Designing an antibody against a Mycoplasma helix-hairpin-helix protein

The target is a DNA polymerase helix-hairpin-helix motif domain-containing protein from Mycoplasma sp., possibly a single domain of it.

Target sequence: MSRGFKFRNIDIYRSLEKTFILHEDNESLIIPLMAIDGLGEQVAKNIVVEREKGSFISEKDFIDRTKINKTQLGKLKALDILNFN

Starting antibody Fv, numbered sequentially along each chain: VH: QVQLVQSGGGVVQPRRSLRLSCAASGFTFSKYFMHWVRQAPGKGLEWVAVIFPGLGEIYYADSVKGRFTVSRDNSKNTLYLQMNSLRAEDTSVYYCARERIYLYFDSGGEQPLWTWGQGTLVTVSS VL: QPVLTQPPSASGSPGQRVTISCSGSSSDIGGSRVNWYQQLPGTAPKLLIYSDNNRPSGVPDRFSGSKSGTSASLAISGLQSEDEAVYYCAADGYSDDDLYVFGGGTKLTVL

The two are predicted to dock like this:
């Protein structure tokens, strides 16, 4: 896909709304949030804004702060990128 | 190549049951959202149900809750719609569809975000 | 239950531009993304526009999508006779019961 770059899974605390991020290894790109089909700009922005206020502590907390819908949440869970501890 | 081949339709009497099948090929079946969508003759598209990837959570439209059951058999790469207590208003062409999670990364126009089966007609009449 | 509202019909002459609207709530359209499907007579629906304004491979660039506020629009420029079809918008629902919602469909007639 990208010339010589590998892709890294979405990172809820690093991924931008629309733009890839070059990973510290200089060989990988971190996938943006809106690469997920159906994840709209408002929810992507909510994720980015809310993570700066503090970590997400539960699934309920994530839903309440981001206003994510069930389909979008299901896509994030299928990508194994949500971790609440 | 991604394909969804449907079977199991036909004519059935009210209050009876019918099971629709959607055989999938060309992809890892359990990694995708799989939908049922129906279209009554001369009418628009109506979403019926979805099964999520991974743990396989299932959601139904209010119009079919308690009567229809979605299941999948990963060993046969097949999605099922069990339709019980059928009513005349369930008469429709039923489509299965696959929904992808990611929008990108296709340099050459890979598989569509939504891939549809060919449709199966179910007619519920006396 | 969530509703995406489309005009029931639209028409245009060959070569003209036609637009089809899709209206919903800010949560249904603003928080999600809109897909457009083309259904030719007697066939299964086909994805025409995804994620508001993107075209799948093989879809001509005379089809375009846009979204603003609680409204989405499909535009077809250079209208051709083979564009005669029913067009559906769709988006994720925020309802506990309806996770994917289609508009009522717009029957496009090429005059």
């Amino acid at each position: 896909m990208s010339r010589g770059f590998k892709f890294r899974n979405i990172d809820i605390y690093r991924s931008l709304e629309k733009t890839f991020i070059l990973h510290e290894d200089n060989e990988s790109l971190i996938i943006p949030l809106m690469a997920i089909d159906g994840l709209g700009e408002q929810v992507a922005k909510n994720i980015v804004v809310e993570r700066e206020k503090g970590s997400f502590i539960s699934e309920k907390d994530f839903i309440d702060r981001t206003k994510i819908n069930k389909t979008q949440l299901g896509k994030l869970k299928a990508l194994d990128i949500l971790n609440f501890n | 190549q991604v394909q969804l081949v449907q079977s199991g339709g036909g004519v059935v009497q009210p209050r009876r049951s019918l099971r629709l099948s959607c055989a999938a090929s060309g992809f890892t079946f359990s990694k995708y959202f799989m939908h049922w969508v129906r279209q009554a003759p001369g009418k628009g598209l109506e979403w019926v149900a979805v099964i999520f990837p991974g743990l396989g959570e299932i959601y139904y439209a209010d119009s079919v809750k308690g009567r229809f059951t979605v299941s999948r058999d990963n060993s046969k790469n097949t999605l099922y719609l069990q339709m019980n207590s059928l009513r005349a208003e369930d008469t429709s062409v039923y489509y299965c569809a696959r929904e992808r999670i990611y929008l990108y990364f296709d340099s050459g126009g890979e598989q569509p975000l939504w891939t549809w089966g060919q449709g199966t007609l179910v007619t519920v009449s006396s | 239950q969530p509703v995406l509202t489309q005009p029931p019909s639209a028409s245009g002459s060959p070569g003209q531009r036609v637009t089809i609207s899709c209206s919903g709530s800010s949560s249904d359209i603003g928080g999600s993304r809109v897909n457009w499907y083309q259904q030719l007579p007697g066939t299964a629906p086909k994805l025409l526009i995804y994620s508001d304004n993107n075209r799948p491979s093989g879809v001509p660039d005379r089809f375009s999508g846009s979204k603003s506020g609680t409204s989405a629009s499909l535009a077809i420029s250079g209208l051709q006779s083979e564009d005669e079809a029913v067009y559906y918008c769709a988006a994720d629902g925020y309802s506990d019961d309806d996770l994917y919602v289609f508009g009522g469909g717009t029957k496009l007639t090429v005059l």

All structures and binding effects here are predicted rather than measured, and they may be mistaken.

1. What happens on changing heavy-chain arginine 100 to tyrosine and light-chain arginine 33 to lysine? Prediction: the modelled interface deteriorates sharply, and no reliable pose emerges. Arg100 only grazes the target, but Arg33 lies along target Gly38, Leu39 and Gly40, hydrogen-bonding to the Leu39 backbone. Lysine may not reproduce that fit, though either substitution could be responsible. The starting design remains the incumbent.

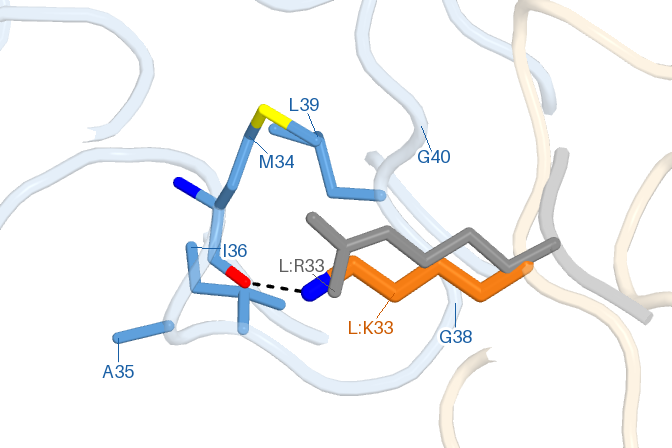
Light-chain arginine 33 to lysine, with the old side chain gray, the new one orange, and target residues including Gly38, Leu39 and Gly40 blue. Throughout, dashed lines are the polar contacts of just the one model drawn; some don't hold up in repeat predictions, and the text doesn't count them.

2. How about heavy-chain aspartate 106 to glutamate? Prediction: the modelled interface is essentially unchanged. Neither side chain makes lasting contact with the target, so the extra length probably has nothing to reach. Asp106 stays.

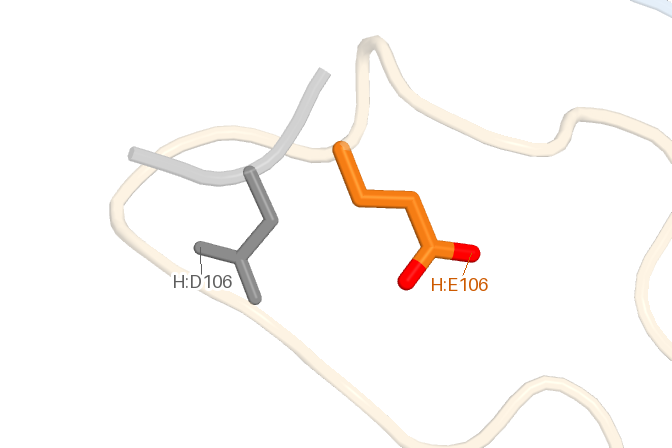
Heavy-chain aspartate 106 to glutamate, with the old binder overlaid on the new pose and no target residue near enough to draw.

3. What follows from heavy-chain glutamate 57 to glutamine plus isoleucine 101 to histidine? Prediction: a large deterioration of the modelled interface, with placement uncertain. Glu57 merely brushes target Lys77, whereas Ile101 nestles against target Lys75 and Leu79 and shares a backbone hydrogen bond with Asp37. A polar ring may suit that spot poorly. Neither substitution is kept.

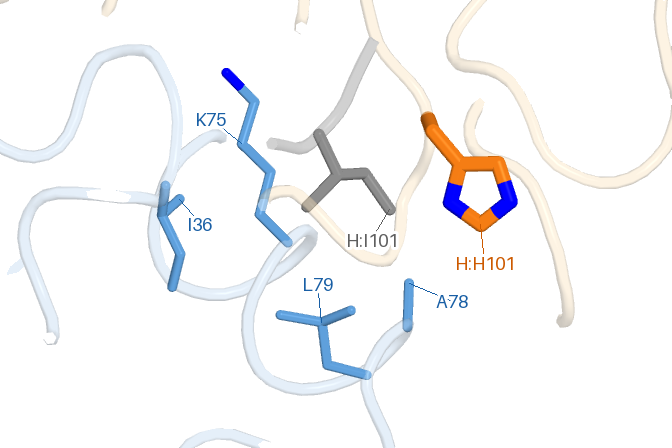
Heavy-chain isoleucine 101 to histidine, overlaid on the earlier pose, near target Lys75, Ala78 and Leu79.

4. And heavy-chain phenylalanine 52 to alanine with light-chain aspartate 96 to glutamate? Prediction: the modelled interface deteriorates badly and has no dependable pose. In the incumbent, which stands, Phe52 covers target Gly74 and Asp96 forms a salt bridge with target Lys70. Glutamate preserves the charge, so losing the ring seems the likelier cause.

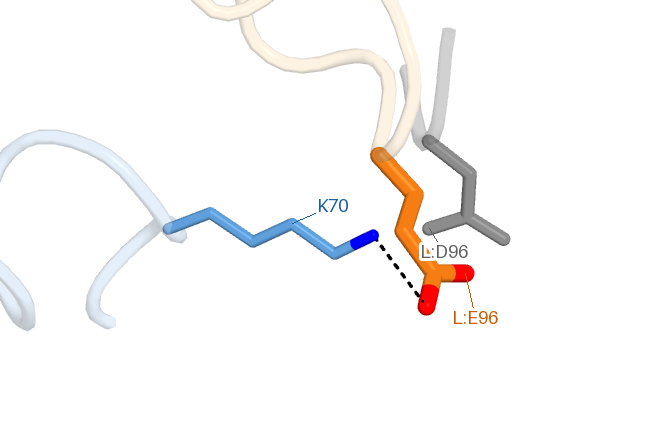
Light-chain aspartate 96 to glutamate, beside target Lys70.

5. What does light-chain aspartate 96 to serine do alone? Prediction: the modelled interface holds roughly level. The salt bridge to target Lys70 gives way to a glancing contact, suggesting that this charge pair contributes little. The incumbent keeps Asp96.

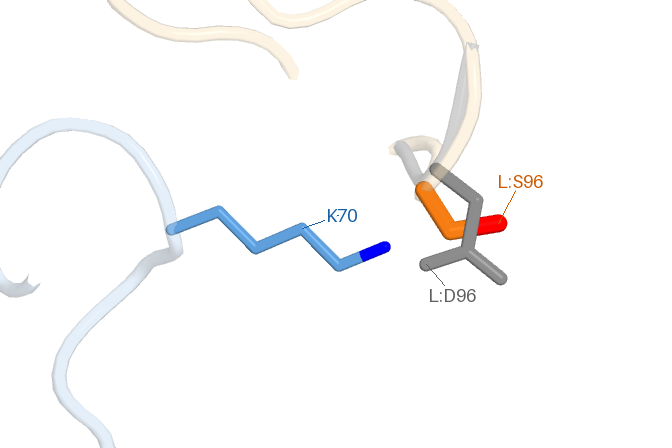
Light-chain aspartate 96 to serine, beside target Lys70.

6. What about light-chain glycine 93 to tyrosine? Prediction: the modelled interface deteriorates greatly, leaving the pose unresolved. Gly93 hardly meets target Asn69, so lost contacts don't explain this. Its loop, CDR-L3, may need glycine's flexibility or small size. Glycine stays.

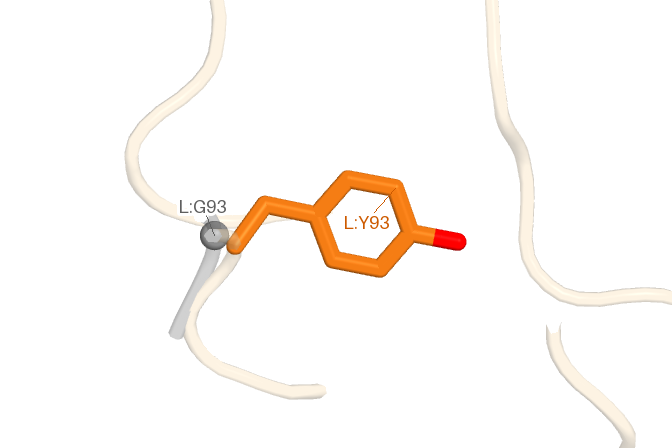
Light-chain glycine 93 to tyrosine, with no target residue within drawing range.

7. How does heavy-chain phenylalanine 52 to asparagine fare alongside serine 107 to aspartate? Prediction: the modelled interface deteriorates, and the pose is doubtful. Ser107 has no stable target contact, which points tentatively to Phe52: a small polar amide may cover target Gly74 less well than a ring. Both substitutions are dropped.

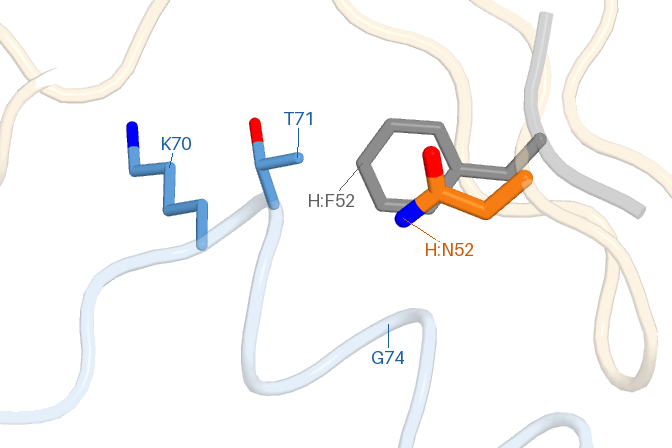
Heavy-chain phenylalanine 52 to asparagine, near target Lys70, Thr71 and Gly74.

8. What comes of heavy-chain leucine 103 to asparagine and phenylalanine 105 to glycine? Prediction: the modelled interface deteriorates severely, with no trustworthy placement. In CDR-H3, Leu103 rests on target Ala35 and Asp37, while Phe105 meets a hydrophobic patch of target Phe7, Phe20 and Ile31. Stripping both greasy side chains plausibly removes an anchor. The incumbent stands.

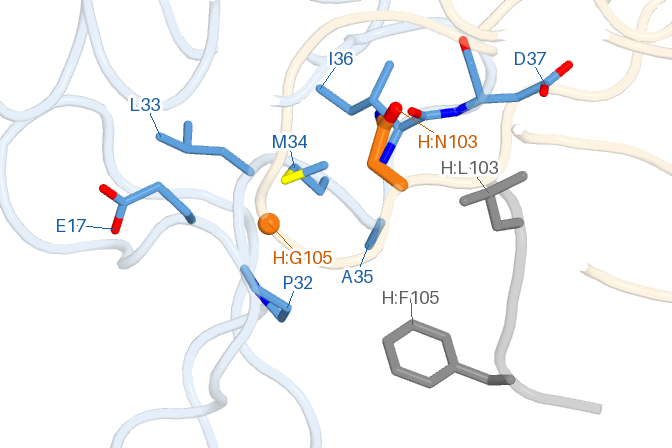
Heavy-chain leucine 103 to asparagine and phenylalanine 105 to glycine, overlaid on the earlier pose, near target Met34, Ala35, Ile36 and Asp37.

9. What if the light chain takes arginine 33 to tryptophan and glycine 93 to asparagine? Prediction: a steep deterioration of the modelled interface, without a credible pose. Tryptophan may be too rigid to follow the target's Gly38 to Gly40 loop as arginine does, but design 6 suggests that replacing Gly93 could suffice. Neither is retained.

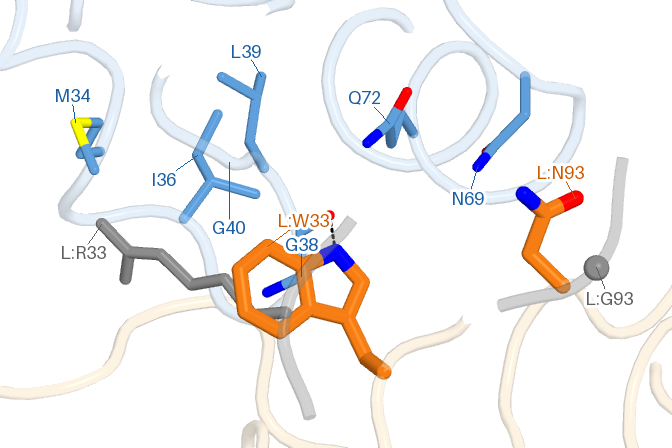
Light-chain arginine 33 to tryptophan and glycine 93 to asparagine, with target Gly38, Leu39, Gly40, Asn69 and Gln72.

10. And light-chain arginine 33 to isoleucine with leucine 99 to glutamine? Prediction: the modelled interface deteriorates heavily, its geometry uncertain. Isoleucine's side chain cannot hydrogen-bond to target Leu39, and glutamine replaces a nonpolar contact with target Lys70. Either loss might matter, and the incumbent is unchanged.

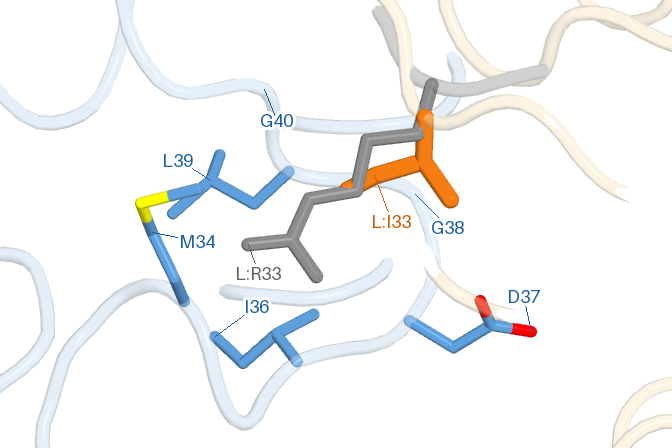
Light-chain arginine 33 to isoleucine, near target Gly38, Leu39 and Gly40.

11. What about light-chain glycine 31 to tyrosine? Prediction: the modelled interface improves. This CDR-L1 position gives up a backbone hydrogen bond with target Gly40, keeps one to Gln72, and now lays a ring against target Gln42, Val43 and Lys67. Covering surface that glycine cannot reach probably outweighs the lost bond. This design becomes the incumbent.

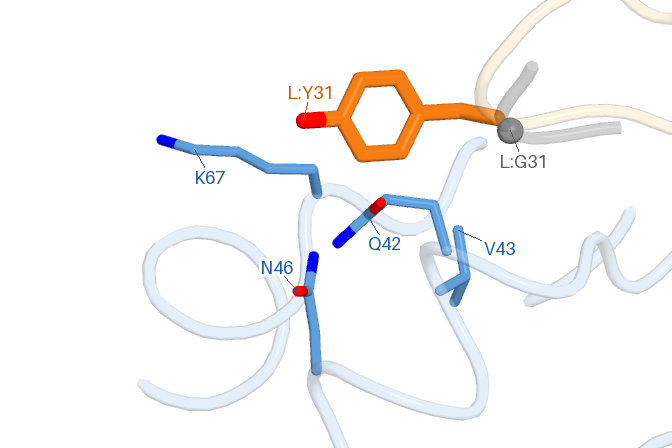
Light-chain glycine 31 to tyrosine, among target Gln42, Val43, Asn46 and Lys67.

12. What results from heavy-chain glutamate 99 to aspartate plus isoleucine 101 to glutamate? Prediction: the modelled interface deteriorates drastically, and no pose is convincing. Glu99 forms a salt bridge with target Lys75 while sitting near the like-charged target Asp37. Shortening it may strain that bridge, and Glu101 would put charge against target Leu79. Both are discarded.

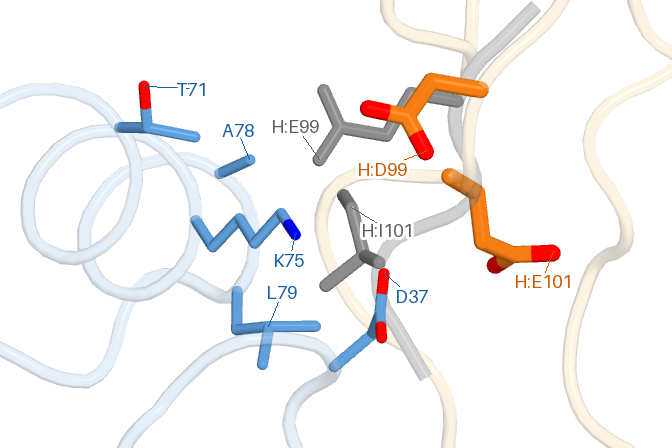
Heavy-chain glutamate 99 to aspartate and isoleucine 101 to glutamate, overlaid on the earlier pose, near target Asp37, Lys75 and Leu79.

13. How does heavy-chain glutamate 99 to histidine do with light-chain tyrosine 31 to glycine? Prediction: the modelled interface deteriorates. His99 hydrogen-bonds to target Asp37 but forfeits the Lys75 salt bridge, and light-chain Asp92 picks up that lysine. Gly31 regains its bond to target Gly40 but loses the ring's packing, which design 11 suggests could account for the decline. Glu99 and Tyr31 stay.

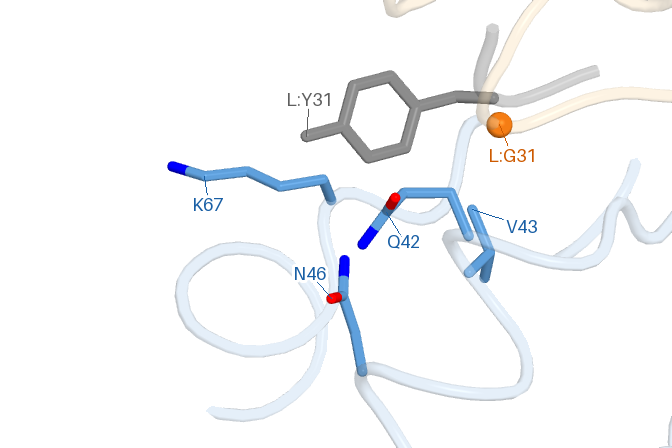
Light-chain tyrosine 31 to glycine, near target Gln42, Val43 and Lys67.

14. What follows from heavy-chain tyrosine 102 to arginine and light-chain glycine 30 to asparagine? Prediction: an improvement in the modelled interface. Position 102 trades a hydrogen bond to target Asn9 and packing against Ala35 and Leu79 for a backbone bond with Asp37. Position 30 goes from skimming target Gln42 to a backbone bond with it. Heavy-chain Phe33 and Phe52 also gain contact with target Thr71. The gain may reflect a resettling of the loops and cannot be assigned to either substitution. Both enter the incumbent.

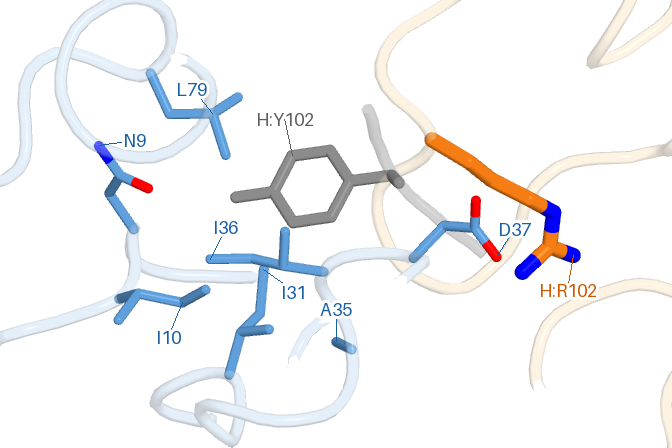
Heavy-chain tyrosine 102 to arginine, with target Asn9, Ala35, Asp37 and Leu79.

15. What does heavy-chain isoleucine 101 to valine do? Prediction: little change in the modelled interface. Valine maintains the contacts with target Lys75 and Leu79 and adds Ala78, so either branched hydrophobic side chain seems to fit. Ile101 is retained.

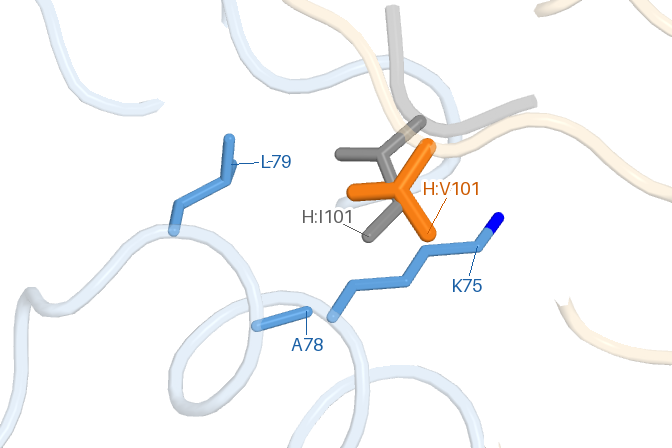
Heavy-chain isoleucine 101 to valine, against target Lys75, Ala78 and Leu79.

16. And heavy-chain glutamate 99 to proline with isoleucine 101 to glycine? Prediction: the modelled interface deteriorates sharply, with no settled pose. The pair removes the charge facing target Lys75 and the side chain against Leu79, and may also reshape CDR-H3. The incumbent remains.

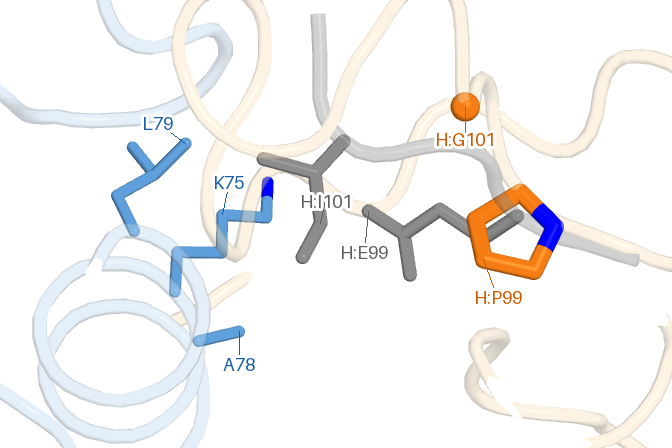
Heavy-chain glutamate 99 to proline and isoleucine 101 to glycine, overlaid on the earlier pose, near target Lys75, Ala78 and Leu79.

17. How about heavy-chain phenylalanine 52 to leucine? Prediction: the modelled interface deteriorates. Phe52 now spreads across target Lys70, Thr71 and Gly74, while leucine only brushes Lys70 and Gly74. Hydrophobicity alone seems insufficient: a broad ring probably fits the flat spot that glycine leaves on this helix. Phe52 stays.

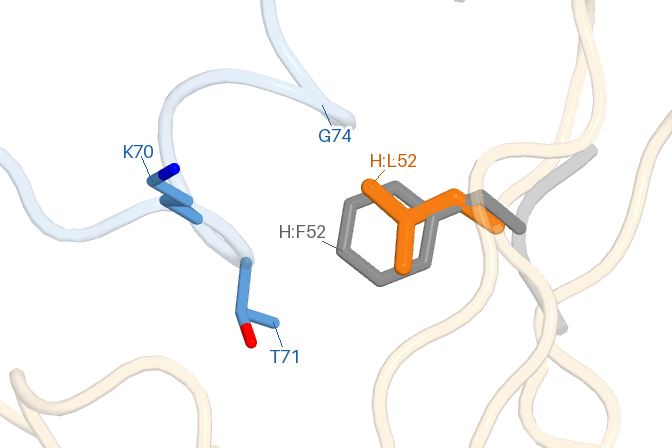
Heavy-chain phenylalanine 52 to leucine, beside target Lys70, Thr71 and Gly74.

18. What comes of heavy-chain tyrosine 104 to leucine and phenylalanine 105 to isoleucine? Prediction: the modelled interface improves. Tyr104 leans on target Phe20 and Ala35, whereas Leu104 contacts Ala35 and Asp37 and makes a backbone hydrogen bond with Ala35. Ile105 keeps target Phe7 and Phe20 and also reaches Ile31. Smaller hydrophobic residues may let the loop sit closer, though their separate effects are unknown. Both are carried forward.

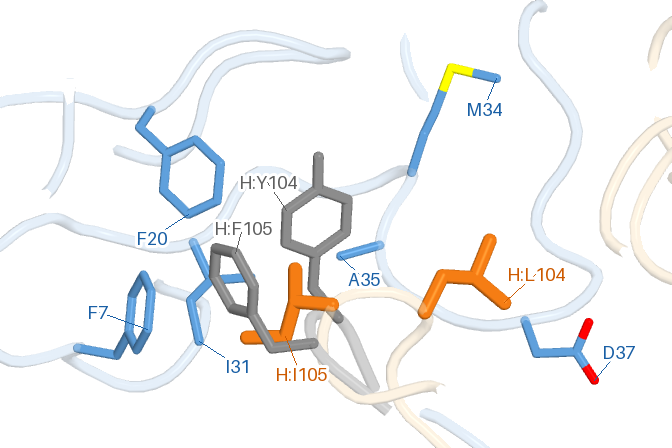
Heavy-chain tyrosine 104 to leucine and phenylalanine 105 to isoleucine, with target Phe7, Phe20, Ile31, Ala35 and Asp37.

Design 18 is the best overall, with a confidently modelled interface that improves greatly on the start. It carries heavy-chain Arg102, Leu104 and Ile105 and light-chain Asn30 and Tyr31.

Final sequence: VH: QVQLVQSGGGVVQPRRSLRLSCAASGFTFSKYFMHWVRQAPGKGLEWVAVIFPGLGEIYYADSVKGRFTVSRDNSKNTLYLQMNSLRAEDTSVYYCARERIRLLIDSGGEQPLWTWGQGTLVTVSS VL: QPVLTQPPSASGSPGQRVTISCSGSSSDINYSRVNWYQQLPGTAPKLLIYSDNNRPSGVPDRFSGSKSGTSASLAISGLQSEDEAVYYCAADGYSDDDLYVFGGGTKLTVL

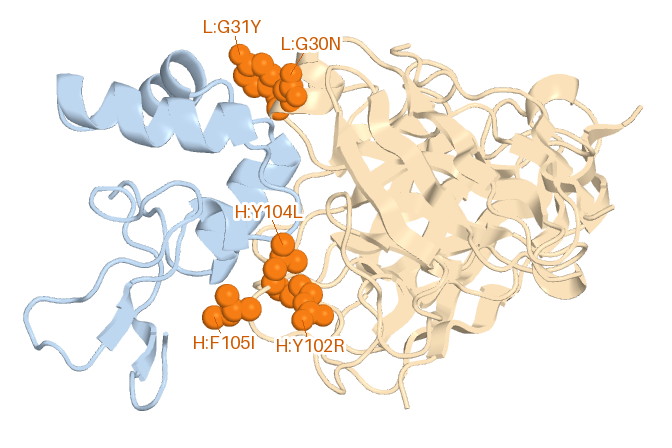
The final complex, with the target pale blue, the binder pale orange and side chains that differ from the start as orange spheres.

What does this target want from a binder? On the heavy chain, the predictions favor an aromatic ring at 52 over target Gly74, isoleucine or valine at 101 against Leu79, and hydrophobic residues at 103 to 105, the last meeting target Phe7, Phe20 and Ile31. The backbones of Arg102 and Leu104 bond to target Asp37 and Ala35, and Glu99 pairs with target Lys75.

On the light chain, they favor tyrosine at 31 against target Gln42, Val43 and Lys67, Asn30 beside it, arginine at 33 along the target's Gly38 to Gly40 loop, and glycine at 93. Light-chain 96 and heavy-chain 106 look more forgiving.

The predictions argue against shrinking heavy-chain 52 or adding bulk at light-chain 93. They also disfavor polar residues or glycine at heavy-chain 101, 103 and 105, and replacing heavy-chain Glu99 or light-chain Arg33, although that evidence comes only from paired substitutions.